The starting design is a 113-residue nanobody against a DUF697 domain-containing protein from Burkholderiales. All structures and outcomes here are computed predictions, with no experimental check.

Target: MANELFLPPSTLEDIEATKSRCKALVTKRALMSAGVSMVPIPGLDFATDVGLLMRLLPEINRLFGLTPAQIERLNPRKQILVYRAMVTFGGALIGRLVTQSLVIQTLKSVGIRLTTKQATKYVPIAGQALSAALGFTAIRYVGLKHIEDCVRVLKGVINDEQQAAAGYPKAERVR

Starting nanobody: QVQLQESGGGLVQPGGSLRLSCAASGTGFNLLDMGWYRQAPGKERELVASIFSDDDTIYAESVEGRFTISRDNVKNTLYLQMNSLKPEDTAMYYCRDYLTNSWGQGTQVTVSS

Numbering is sequential along each chain, not by an antibody scheme. In CDR2, binder D54 forms salt bridges with target K23 and R140, D56 also pairs with R140, and F52 rests against target T27, F136 and R140. CDR1's D33 also meets F136. In CDR3, Y98 covers target L31, A34 and F136, L99 meets T137, and R96 hydrogen-bonds to the backbone of A34 and G35. Framework residues Y37, R45, Y94 and W103 cradle the target loop bearing V36 and M38.

## N30Y

Honestly, the N30Y mutant looks like a step backward in predicted binding. Binder N30, in CDR1, only grazes target Q118, and with tyrosine the complex cannot be placed reliably. The ring may be too bulky here, though so faint a contact explains little.

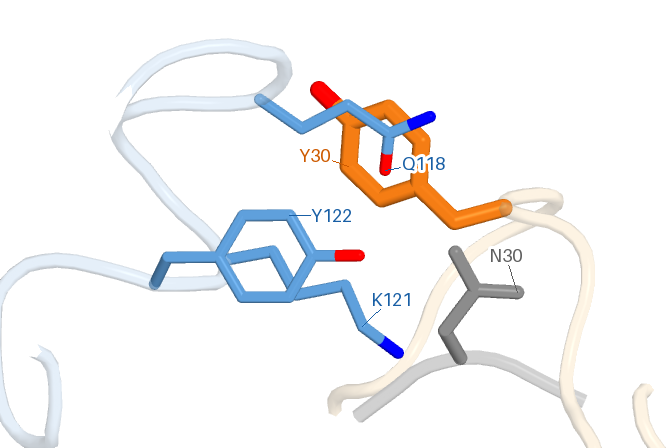
N30Y near target Q118, K121 and Y122, overlaid on the parent pose, with the old side chain gray, the new one orange and target residues blue. In every panel, a dashed line is a polar contact in that particular model; only those that persist from model to model count as bonds in the text.

## D33Y/D54E

With D33Y/D54E introduced, predicted affinity falls sharply, and no dependable pose emerges. Tyrosine could crowd target F136, where binder D33 sits. Glutamate keeps the charge of D54 but may overreach target K23 and R140. Either change could be responsible.

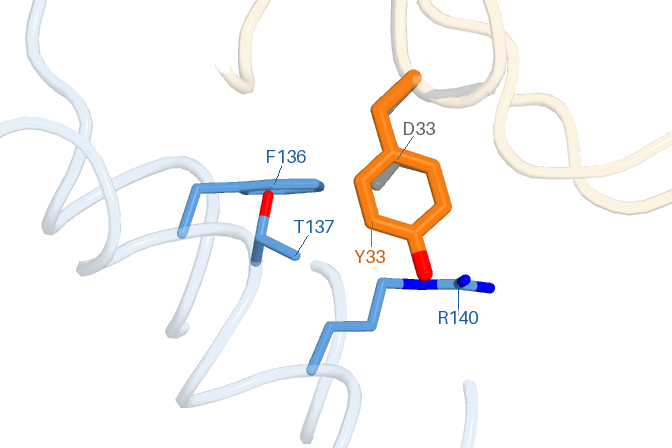
D33Y by target F136, T137 and R140, overlaid on the parent pose.

## G28Y

For the G28Y variant, modelled binding probably deteriorates. Binder G28, in CDR1, just brushes target T120, and the mutant's placement is uncertain. A rigid aromatic ring may fit this edge poorly.

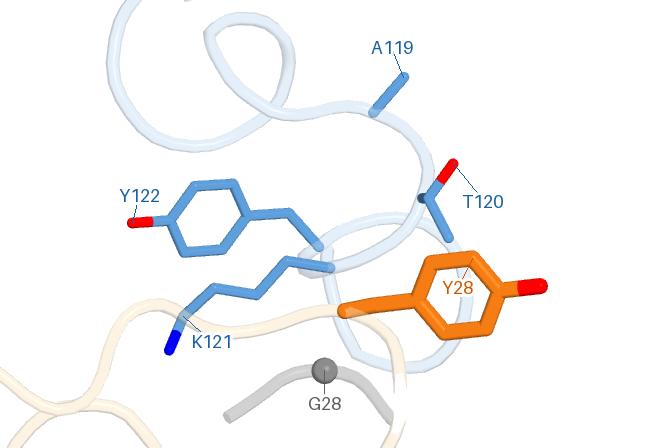
G28Y by target A119, T120, K121 and Y122, overlaid on the parent pose.

## D54N

The predicted outcome of D54N is a large loss of binding, with no trustworthy pose. Asparagine is about the size of aspartate but neutral, so it cannot form salt bridges with target K23 and R140. This lone change suggests that the charge at binder position 54 matters.

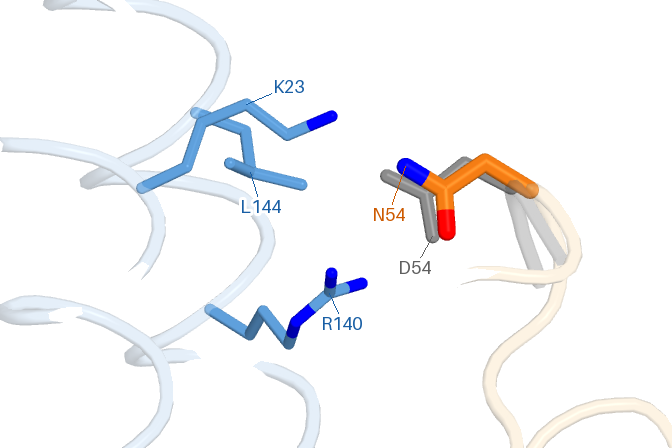
D54N by target K23, R140 and L144, overlaid on the parent pose.

## D56V/T100W

Computed affinity after D56V/T100W stands far below that of the parent sequence, and the binding mode is unresolved. Valine gives up the salt bridge from binder D56 to target R140. Tryptophan adds bulk to CDR3, where T100 only skims target A133. Their effects cannot be separated.

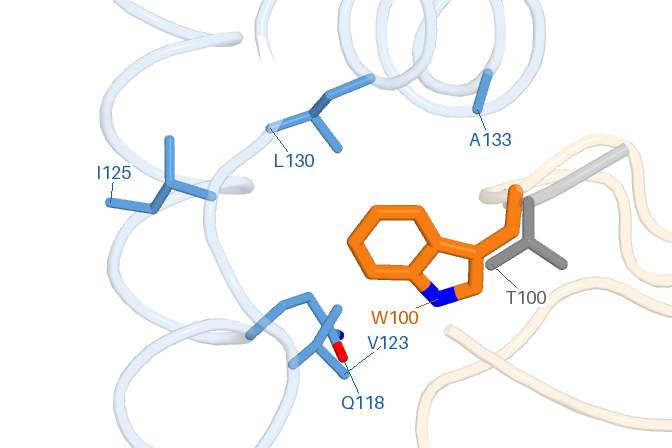
T100W with target Q118, V123, I125, L130 and A133.

## G28V/N101S

The G28V/N101S mutant looks like a wash in predicted binding. Binder position 28 trades a faint contact with target T120 for one with V123, while CDR3 position 101 loses its light touch on target P40 and A133. Binder T27 gains target V123 and binder R96 gains A34, but Y94 leaves M38. These shifts may cancel, and the starting design remains the parent sequence.

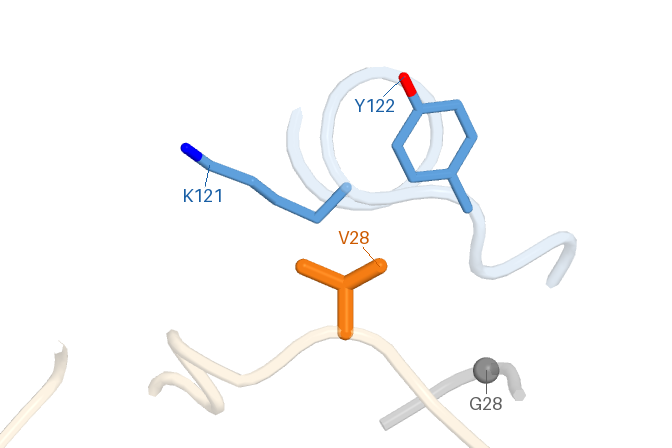
G28V near target K121 and Y122, with the parent overlaid on the mutant's pose.

## L31I/S53Y

With L31I/S53Y introduced, predicted affinity rises. Binder S53, in CDR2, hardly reaches target R140, whereas Y53 lies against Y141 and L144, a helical surface suited to an aromatic ring. Binder position 31, in CDR1, has no stable target contact before or after, and Y94 loses target M38. The tyrosine is the likelier contributor, but it is not tested alone. Both changes enter the parent sequence.

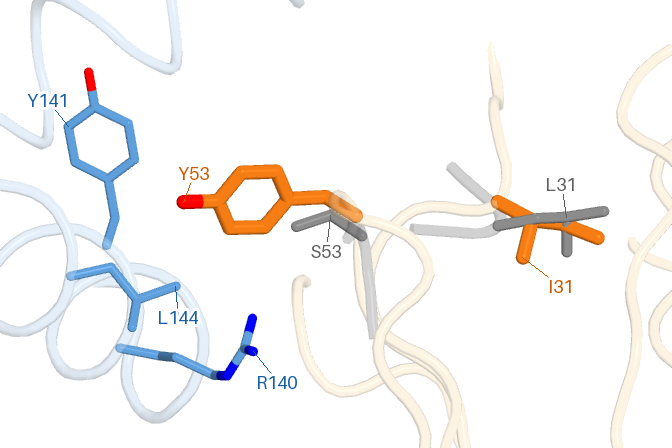
S53Y and L31I, with target R140, Y141 and L144.

## G28Y/D56E

For the G28Y/D56E variant, modelled binding probably deteriorates severely, leaving no credible pose. In the current parent, binder D56 lies against target K23 and forms salt bridges with both K23 and R140. The longer glutamate may misplace that charge, but G28Y is already unfavorable alone in the starting design, so D56E's share is unclear.

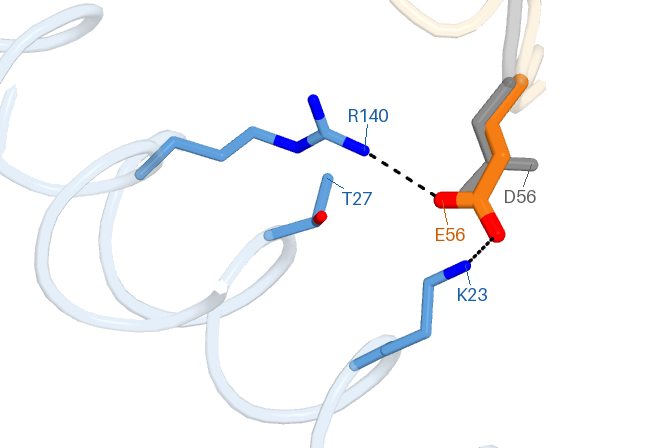
D56E with target K23, T27 and R140.

## N30D

The outcome of N30D is a steep loss of predicted binding, and the complex is again poorly defined. Binder N30's glancing contact with target Q118 does not account for this. Since both a large ring and a small acid fare badly, asparagine may help shape CDR1.

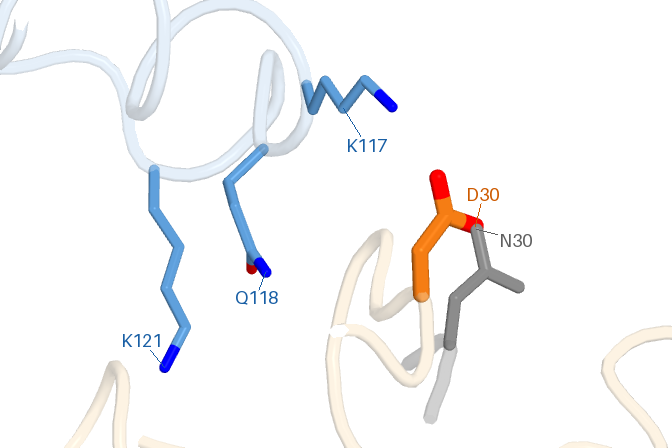
N30D with target K117, Q118 and K121.

## F52Y/I58P

Expected affinity after F52Y/I58P stands far below that of the parent sequence, without a reliable pose. An added hydroxyl may not fit where binder F52 nestles among target T27, F136 and R140. Proline replaces I58, which touches target L31, and could distort the strand leaving CDR2. Neither change is isolated.

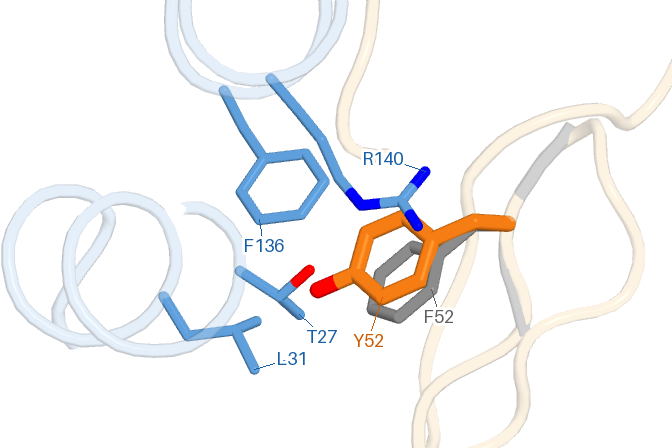
F52Y among target T27, L31, F136 and R140, overlaid on the parent pose.

## F29S/I58E

Honestly, the F29S/I58E mutant looks like a step backward in modelled binding. Serine loses the contact between CDR1's F29 and target K121. Binder E58 leaves target L31, hydrogen-bonds to target T27 and forms a salt bridge with R140.

The pose shifts, bringing binder L32 to target Y122 and L99 to A133, while Y53 exchanges Y141 for T137. Framework Y37 and R45 lose target V36 and M38. The new polar bonds apparently do not repay the lost packing.

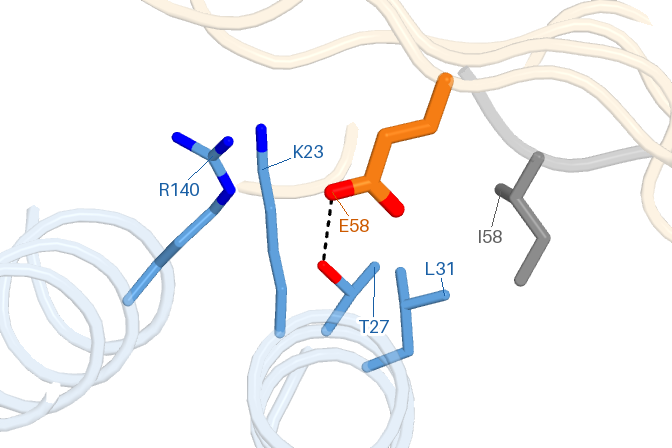
I58E with target K23, T27, L31 and R140.

## L99V

With L99V introduced, computed affinity falls. The shorter CDR3 side chain contacts target A133 instead of T137. Binder R96 gains target V36, but D54 loses its salt bridge to K23, D56 no longer lies against K23, and I58 leaves target L31. Leucine's reach may help keep CDR2 seated.

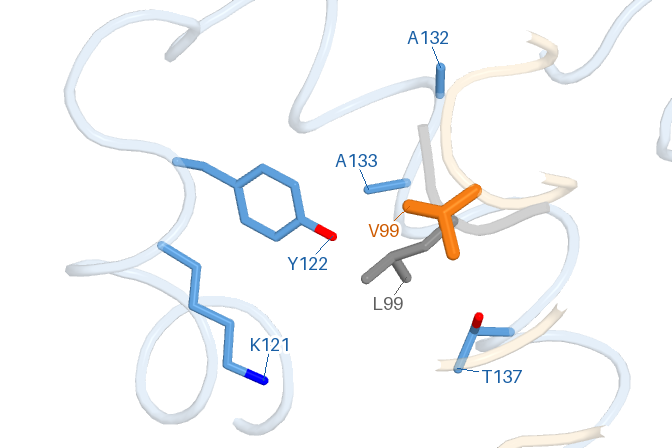
L99V with target K121, Y122, A132, A133 and T137.

## R96G/L99V

For the R96G/L99V variant, predicted binding probably deteriorates drastically, and no convincing pose is found. Glycine removes the side chain with which binder R96 touches target A34 and hydrogen-bonds to the A34 and G35 backbone. L99V alone costs less, suggesting that losing the arginine, or loosening CDR3 with glycine, adds to the damage.

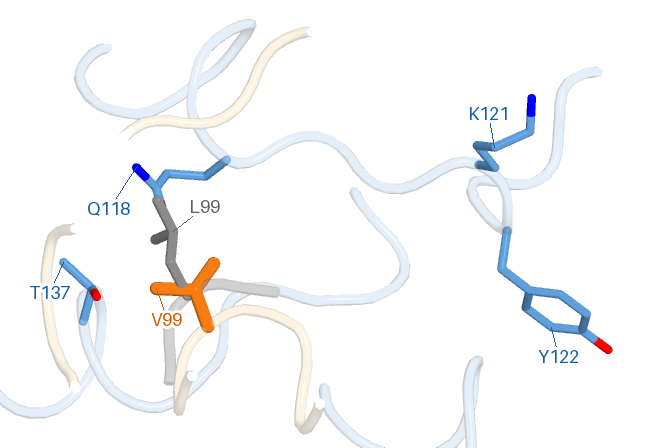
L99V with target Q118, K121, Y122 and T137.

## G28M/S50G

The predicted outcome of G28M/S50G is a gain in binding. Binder M28 only brushes target K121, in place of glycine's T120, and G50, in CDR2, gives up serine's faint contact with target L31. Binder Y98 gains contact with target A34, while D56 eases off K23 but keeps its salt bridges. Removing the serine might let neighbors settle closer, but the contacts do not clearly explain the gain. Both changes join the parent sequence.

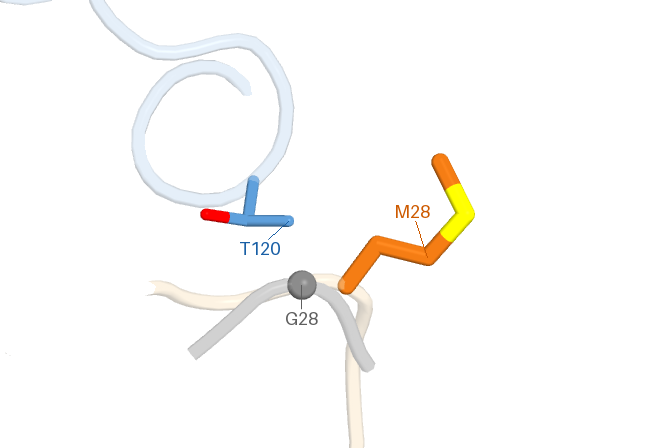
G28M with target T120.

## D56Y

Modelled affinity after D56Y stands above that of the parent sequence. Binder position 56 exchanges its salt bridges to target K23 and R140 for packing against K23, T27 and R140. A ring can lie along the hydrocarbon stems of lysine and arginine, while D54 still pairs with their charges. That broad contact may be what valine and glutamate lack, though both are tested only alongside other changes. D56Y is kept.

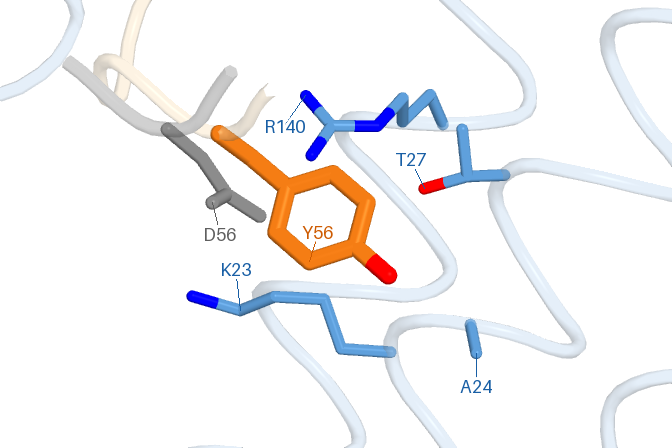
D56Y with target K23, A24, T27 and R140.

## What the predictions favor

The best design carries G28M/L31I/S50G/S53Y/D56Y. It is predicted to bind far better than the start, with a confidently modelled interface.

Final nanobody: QVQLQESGGGLVQPGGSLRLSCAASGTMFNILDMGWYRQAPGKERELVAGIFYDDYTIYAESVEGRFTISRDNVKNTLYLQMNSLKPEDTAMYYCRDYLTNSWGQGTQVTVSS

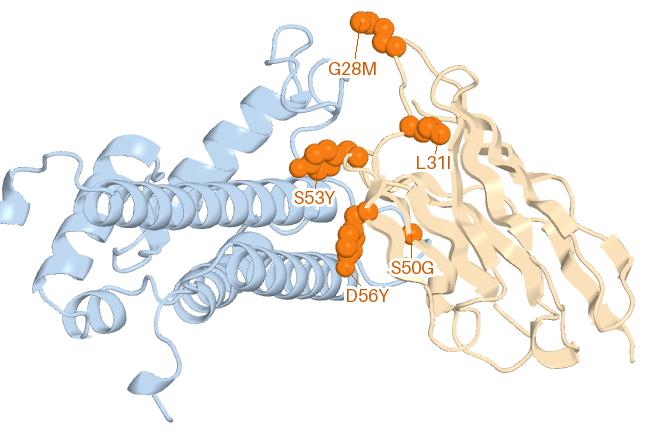
The final complex, with the target pale blue, the binder pale orange and side chains that differ from the start as orange spheres.

Around target K23 and R140, the predictions favor a short acid at binder position 54, flanked by aromatics: F52 against target T27, L31, F136 and R140, Y56 along K23, T27 and R140, and Y53 on Y141 and L144. In CDR3, they favor R96 for the target's A34 and G35 backbone and a full-length leucine at 99 for L134 and T137.

Binder L47, I58 and Y98 provide hydrophobic cover for target L31, D33 hydrogen-bonds to T137, and framework Y37, R45, Y94 and W103 hold the V36 to M38 loop. These contacts look worth preserving, though none is tested alone.

The predictions argue against neutralizing binder D54, shortening L99, removing R96, placing tyrosine at 28, or replacing N30 with tyrosine or aspartate. They also caution against new salt bridges that come at the expense of the framework's hold on the target loop.